Side-chain substitutions in a nanobody against a DUF4198 protein

The target is a DUF4198 domain-containing protein from Rhodobacterales.

Target sequence: MRALAPLTLVLSLTSQAQAHEFWISPQTYQVAPGGEIIAELRVGEKLKGAGFPYIPTRTARFEILQGDTRLDPQARIGDRPALQRVVETPGLAIVVHETADTFLKYPSWEKFEAFTSQKDFAWAQDMHRDRGLPEHGFSEVYRRYGKALVAVGDGAGADRPIGLDTEIVALANPYTDDLSGGLPVRVLHFGAPRSDVQVTLFARGADGTVSTSLHRTDGAGVAVLPMMAGTEYLVDSVILEPLEPAAEGDPVWYTLWASLTFRTPNE

Starting nanobody, numbered sequentially along the chain: DVQLQESGGGLVQAGGSLRLSCAASGSISDFRSVGWWRQAPGKEREFVARILSTGSTVLADSVKGRFTISIDSAENTLALQMNRLKPEDTAVYYCFARDGRSYWGQGTQVTVSS

This is the structural model for those sequences.
């Protein structure tokens, strides 16, 4: 009787039709050299979500980057938090997690309509009908690309493109640079900038209150995000691509989800 | 490292056709996706098409209906059939492959004269 409840909770998160934000959630964003980077992998909405264990078969890439150095997370199947790794070298650490493809089936048009409206893909609703596709029971495949910036010691260094299919690149260091003009970020698709696309900024202040704001990239793929001190941020950007299926029943949409997390220092 | 080599570029009249090929040093079927990007002078690299390991394809809106992407597993090659070419298709075309890292070819020039 007792043993079934926890397993049911974990399985229900993996079966949700709506795509939710995915992010790397460090316990602290500034650590001393020789300290640990400790982070959960979270799925949820507005910076609130369940932590997932490390599952190798659902993980395509998992690493810590500092400059040209790669550190292996040394995660074991079922680890929760998924990342707990001693980092000796000071500087800006980029925590990277790319999921495997995940498949989902839309039970209704209303679910697809809600998702596409929320993520600035209303055009997909007309395209779906123009493609002659059914309005329910069709499939999507999605993939998630998380990055988190963690300052080790002085936190010196820079974010950079790291070869993810989609990613958000901070164009200034949130730990060391002047953010009074905002934080510029670039959104990439296979290394190319994405112009005129929605970027969602979630901010959690010291009181735990989460706010949401919408931004758009310019012609160079850049959005300048407003920043406050002592605030945890999740930057989110989604790509929706029509798939031409190889066989009946194959997914007809592909979504790529980029996230970037960091926390600005206190004043 | 995986090596990718494009071939089949050249000069063609508007409305004409070209077929690009990409040979890989590793098995193409082992990649999660393989595809084509292009770069015109003074412009950013632009997505053209890719094919997933499932056989499903993604094409850019600008080439939909004119370009076809395919894999020949027996020859271990990726192909891009380009029909009804326009001057705006003029670019260096790059083969790419992805299996956790991205690999890029050296590029082949396609020039479409009006």
């Amino acid at each position: 009787m007792r043993a079934l409840a926890p397993l049911t909770l974990v399985l229900s998160l993996t079966s949700q039709a709506q795509a939710h934000e995915f992010w790397i959630s460090p316990q602290t964003y500034q650590v001393a050299p020789g300290g640990e980077i400790i982070a959960e992998l979270r799925v949820g909405e507005k910076l609130k979500g369940a932590g997932f264990p490390y599952i190798p078969t659902r993980t395509a890439r998992f690493e810590i980057l500092q400059g040209d150095t790669r550190l292996d997370p040394q995660a074991r199947i079922g680890d929760r938090p998924a990342l707990q790794r001693v980092v000796e070298t000071p500087g800006l650490a980029i925590v990277v997690h790319e999921t495997a493809d995940t498949f989902l089936k839309y039970p209704s048009w209303e679910k697809f309509e809600a998702f596409t409206s929320q993520k600035d893909f209303a055009w997909a609703q007309d395209m779906h009908r123009d493609r002659g596709l059914p309005e329910h029971g069709f499939s999507e495949v999605y993939r998630r690309y998380g990055k988190a910036l963690v300052a080790v010691g002085d936190g010196a260094g820079a974010d950079r493109p790291i070869g993810l299919d989609t990613e958000i690149v901070a164009l200034a260091n949130p730990y060391t640079d002047d953010l009074s003009g905002g934080l510029p970020v670039r959104v990439l698709h296979f290394g190319a900038p994405r112009s005129d696309v929605q970027v969602t900024l979630f901010a959690r202040g010291a009181d735990g209150t989460v706010s949401t704001s919408l931004h758009r990239t310019d012609g160079a793929g850049v959005a300048v995000l407003p920043m406050m001190a002592g605030t945890e941020y999740l930057v989110d950007s989604v790509i929706l691509e029509p798939l031409e299926p190889a066989a009946e029943g194959d997914p007809v949409w592909y979504t790529l989800w980029a996230s970037l997390t960091f926390r600005t220092p206190n004043e | 490292d995986v090596q990718l080599q494009e071939s089949g570029g050249g000069l063609v009249q508007a409305g004409g056709s070209l077929r690009l090929s990409c040979a890989a040093s590793g098995s193409i079927s082992d990649f999660r996706s393989v595809g084509w990007w292009r770069q015109a002078p003074g412009k950013e690299r632009e997505f053209v098409a890719r094919i997933l390991s499932t056989g499903s394809t993604v094409l850019a809106d600008s080439v939909k209906g004119r370009f076809t992407i395919s894999i020949d597993s027996a020859e271990n090659t990726l192909a891009l059939q380009m029909n009804r070419l326009k001057p705006e298709d003029t670019a260096v075309y790059y083969c790419f492959a992805r299996d956790g890292r991205s690999y890029w070819g050296q590029g082949t020039q396609v020039t479409v004269s009006s």

All structures and effects on binding described here are a model's predictions, plausible estimates rather than measurements.

The first candidate carries L52T in the nanobody's CDR2, where the leucine rests against target L243 and Y254. Computed binding drops sharply, and the model can no longer place the nanobody reliably. Threonine is shorter and more polar, and probably cannot cover this hydrophobic patch. The starting design remains the parent.

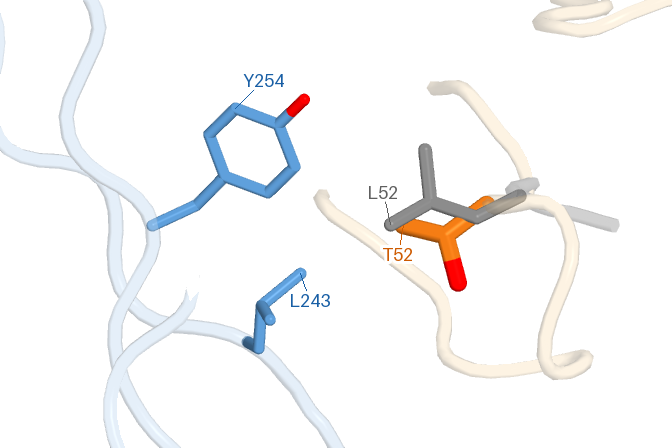
L52T beside target L243 and Y254, with the old side chain in gray, the new one in orange and target residues in blue. The close-ups each come from a single predicted structure, whose polar contacts are dashed; the text goes by what most predictions agree on, which may be fewer bonds.

S102I changes a CDR3 serine that only grazes target G163. The substitution is predicted to improve binding. Isoleucine keeps that marginal contact and also brushes target F190. A little more nonpolar surface beside the aromatic ring may help, although such light contacts are a thin explanation. This candidate becomes the parent.

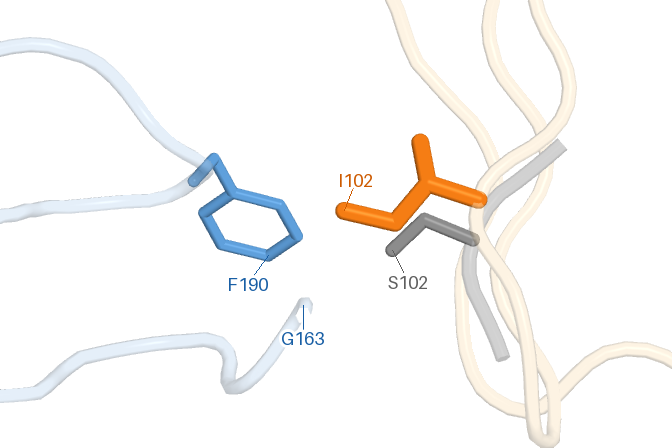
S102I with target G163 and F190.

In S33D/T57N/V58T/F96Y, nanobody S33 has no steady partner, T57 makes a backbone hydrogen bond with target E244, V58 leans on target E241, and F96 lies against target F190. The predicted effect is strongly negative, with no dependable binding geometry. Every substitution adds polarity, which could be costly at close contacts, but their effects cannot be separated. The parent is kept.

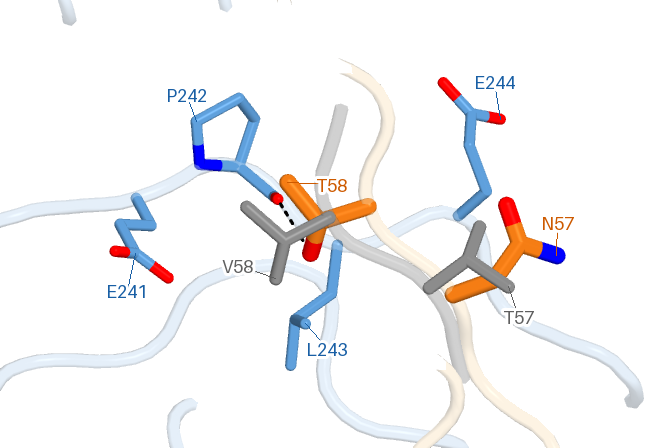
T57N and V58T alongside target E241, P242, L243 and E244.

T57K alters only the CDR2 residue whose backbone pairs with that of target E244. Computed binding goes up, and the lysine is carried forward. The same hydrogen bond persists and no salt bridge appears, so direct contacts do not account for the gain. A positive charge may simply suit this acidic stretch of the target.

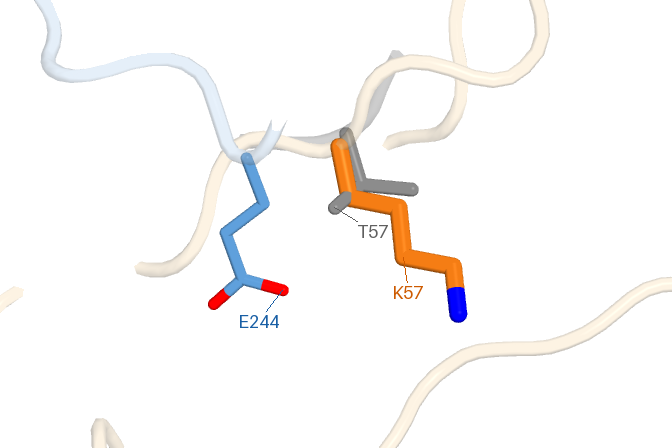
T57K next to target E244.

The next candidate is R50Y/L52F/T54N/F96R. In the parent, R50 forms a salt bridge with target E241, L52 contacts target Y254, T54 skims target A246, and F96 meets target F190. The set is predicted to impair binding severely and is dropped. No trustworthy complex emerges. Removing an ion pair, crowding CDR2 with rings and placing a charge against target F190 are all possible causes.

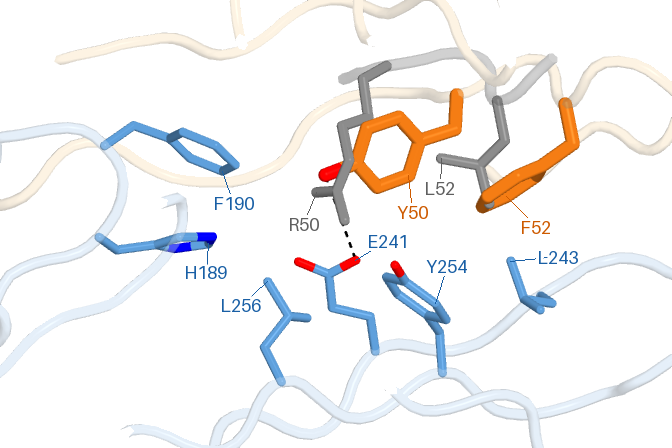
R50Y and L52F among target H189, F190, E241, L243, Y254 and L256.

R32H/V58A/R98K/R101Y involves all three CDRs. Nanobody R32 forms salt bridges with target E98 and D165 but also presses against the like-charged target R143. Nanobody R98 pairs with target D165 and hydrogen-bonds to the backbone of target G163, V58 touches target E241, and R101 has no stable contact. The combination is predicted to be beneficial and becomes the parent.

Nanobody H32 now lies against target R143 without the like-charge conflict, while K98 bridges target E98 and D165. Y101 rests on target R61 and hydrogen-bonds to target E63, and the smaller A58 makes only faint contacts. Elsewhere, nanobody R50, S56 and W104 gain contacts with target H189, L243 and F190, respectively. Relieved repulsion and a wider CDR3 footprint are both plausible reasons, though no substitution can be credited alone.

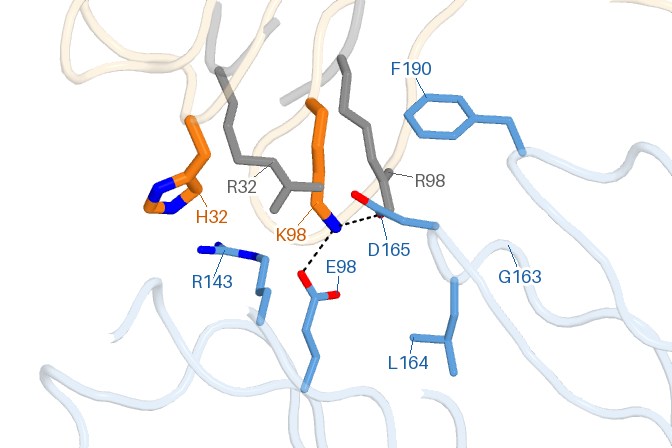
R98K and R32H near target E98, R143, L164, D165 and F190.

In S56A/F96I/D99K/Y101E, nanobody S56 contacts target L243, F96 contacts target F190, D99 grazes target E98, and Y101 engages target R61 and E63. Computed binding goes down, so the parent stands. A56 and I96 keep their partners, but K99 and E101 find none. Framework W37 and W104 also lose their respective contacts with target A192 and F190. The loss may reflect looser packing around target F190, or an acid replacing a ring near target E63.

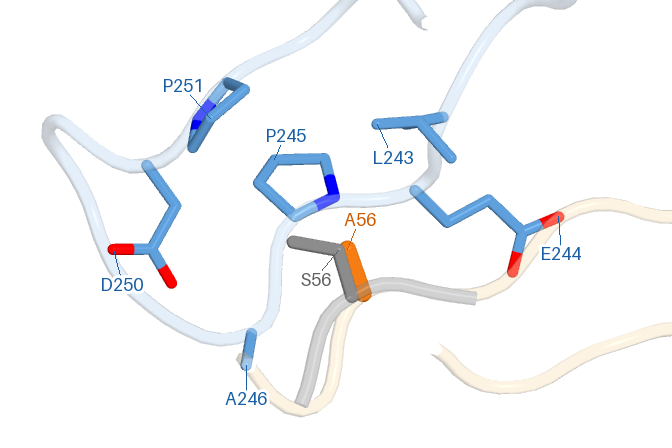
S56A beside target residues L243 to A246, D250 and P251.

F31M/L52I/T54N/G100K replaces nanobody F31, which has no steady contact; L52, on target L243 and Y254; T54, on target F103; and G100, which just reaches target A60, R61 and E98. The predicted effect is positive, and all four are carried forward. M31 still has no partner, I52 preserves the hydrophobic contacts, and N54 lightly touches target F103 and the nearby loop. K100 lies along target R61 and forms a salt bridge with target E63.

In addition, nanobody S56 gains a hydrogen bond to the backbone of target A246, A58 settles against target E241, and Y101 reaches target R70, while R50 loses its bond to target H189. The new ion pair is an attractive explanation for the gain, but it is not tested alone.

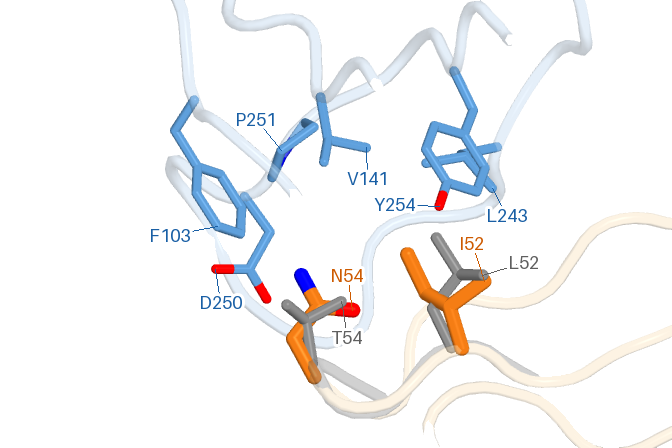
L52I and T54N with target F103, V141, L243, D250, P251 and Y254.

I102L exchanges a CDR3 isoleucine, which now contacts target D165 and F190, for its isomer. The substitution is predicted to be neutral, and isoleucine stays. Leucine keeps only the contact with target F190, suggesting that nonpolar bulk near that ring matters more than the exact branching.

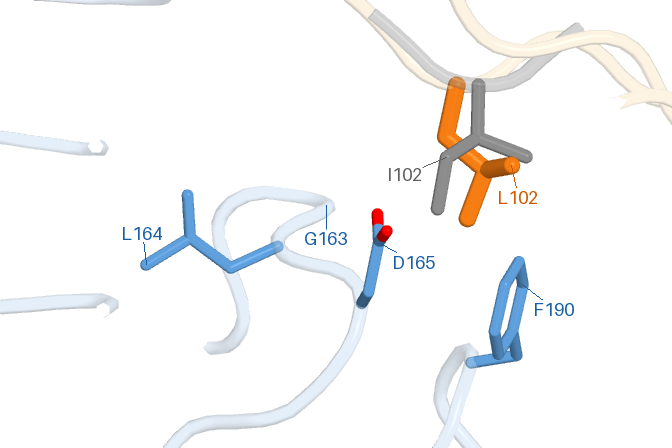
I102L with target G163, L164, D165 and F190.

L59F/F96K/Y101F/I102V acts on nanobody L59, which skims target E244; F96, against target F190; Y101, across target R61, E63 and R70; and I102, against target D165 and F190. Computed binding falls steeply, leaving the parent in place. F59 rests on target E244 and K96 pairs with target D165, but F101 and V102 have no steady contacts. The nanobody appears to shift: F47 and N54 gain contacts, while W37 loses target H189 and A192, and E44 loses target P193. The new salt bridge apparently cannot make up for the lost packing.

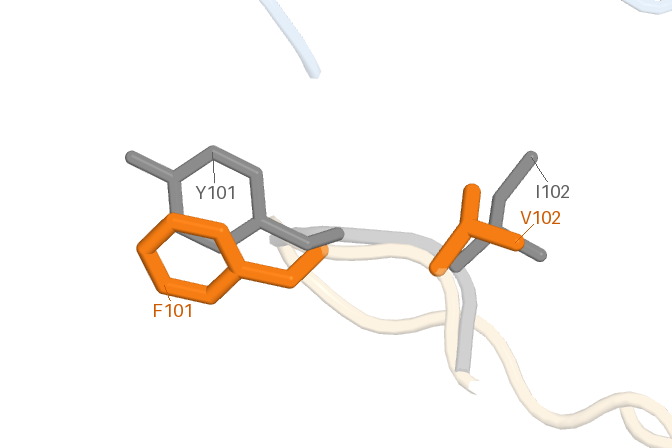
Y101F and I102V, with the earlier nanobody overlaid on the new pose and no target residue near enough to be drawn.

In G55Y/A58E/L59H/K98D, nanobody G55 and L59 lightly touch target A246 and E244, respectively, and A58 sits against target E241. Nanobody K98 bridges target E98 and D165, close to target R143. The set is predicted to be highly deleterious and is discarded, with the position of the nanobody left uncertain. Both new carboxylates would face acidic target residues, so repulsion is a likely contributor, though replacing glycine could also strain CDR2.

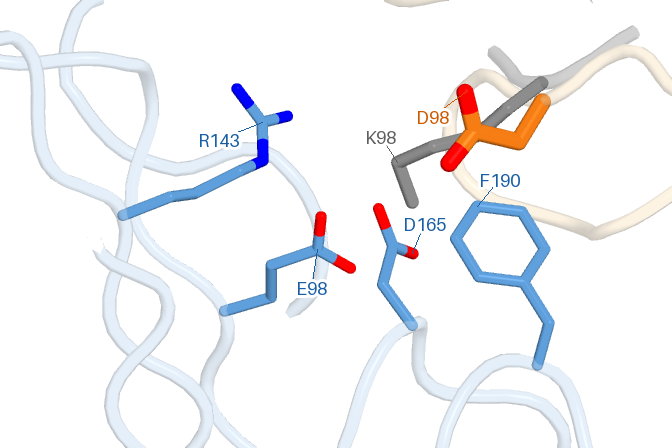
K98D near target E98, R143, D165 and F190.

S56A, taken alone, removes the hydroxyl from a CDR2 serine that touches target L243 and hydrogen-bonds to the backbone of target A246. Computed binding is essentially unchanged, and the parent is retained. Alanine keeps the contact with target L243 but loses the hydrogen bond, which therefore seems dispensable. This suggests that the decline with S56A/F96I/D99K/Y101E came from the other substitutions.

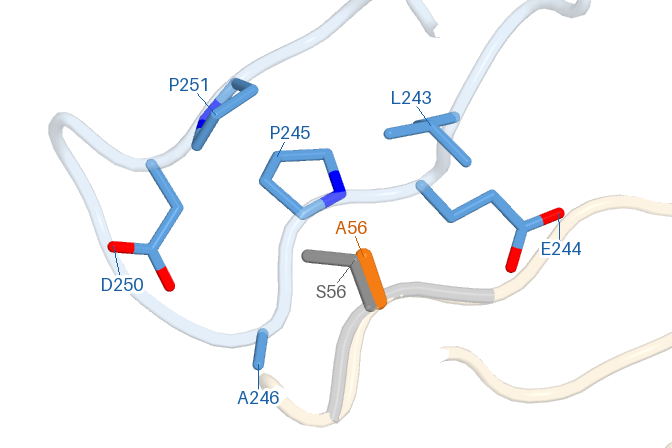
S56A alongside the target loop containing L243, E244, P245, A246, D250 and P251.

Y101F removes the hydroxyl from the CDR3 tyrosine that spans target R61, E63 and R70 and hydrogen-bonds to target E63. The predicted effect is negligible, so tyrosine stays. Phenylalanine contacts only target R61, and the salt bridge from nanobody K100 to target E63 also disappears. Neither polar link seems essential, which weakens the case for that ion pair as the source of the earlier gain.

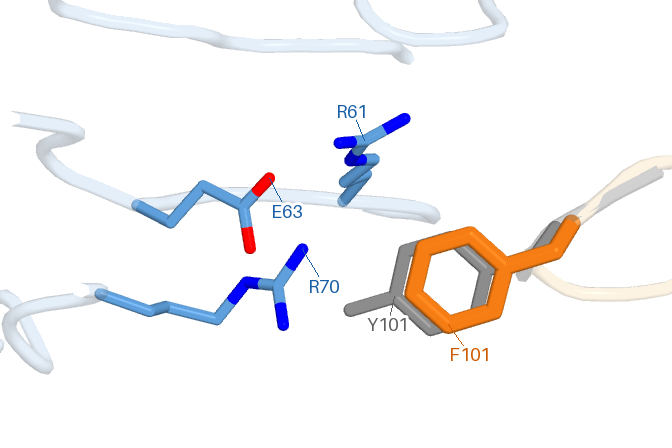
Y101F with target R61, E63 and R70.

H32E/K98H/Y101D/I102M changes nanobody H32, now hydrogen-bonded to target R143, and K98, paired with target E98 and D165. It also replaces Y101, on target R61, E63 and R70, and I102, on target D165 and F190. These substitutions are predicted to impair binding greatly and are not kept. E32 forms a salt bridge with target R143 and M102 retains its partners, but H98 makes only a hydrogen bond to target E98. D101 has no steady contact, and nanobody K100 lets go of target R61 and E63. Losing both the charge at 98 and the ring at 101 probably outweighs the new ion pair.

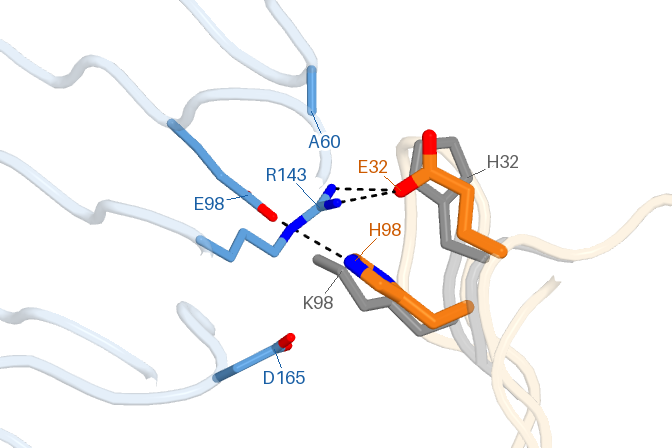
K98H and H32E with target A60, E98, R143 and D165.

The best design overall carries F31M/R32H/L52I/T54N/T57K/V58A/R98K/G100K/R101Y/S102I. Its computed binding is far better than that of the starting nanobody, and its interface is modelled with confidence.

Final sequence: DVQLQESGGGLVQAGGSLRLSCAASGSISDMHSVGWWRQAPGKEREFVARIISNGSKALADSVKGRFTISIDSAENTLALQMNRLKPEDTAVYYCFAKDKYIYWGQGTQVTVSS

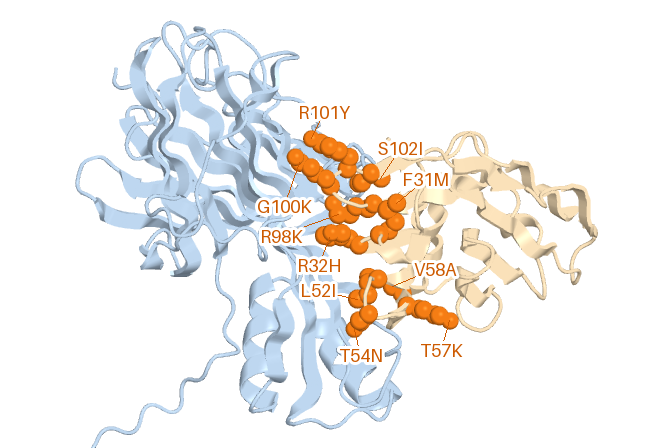
The whole final complex, with the target in pale blue, the nanobody in pale orange and the side chains that differ from the start as orange spheres.

The predictions favor a nanobody that covers two hydrophobic sites. Target L243 and Y254 call for leucine or isoleucine at nanobody position 52, where threonine is strongly disfavored. Target F190 is best surrounded by nanobody W37, F96, W104 and isoleucine or leucine at 102. Every candidate that replaces F96 has lower computed binding, although each carries other substitutions too.

Around these sites, the predictions favor positive charge facing the target's acids: nanobody R50 at target E241, K98 at target E98 and D165, and K57 beside the backbone pairing with target E244. Histidine at nanobody position 32 appears to suit target R143, and tyrosine or phenylalanine at 101 suits target R61, while the hydroxyls at 56 and 101 are optional. On the evidence of combined substitutions, the changes to avoid are acids at nanobody positions 58, 98 and 101, and new salt bridges bought at the expense of established packing.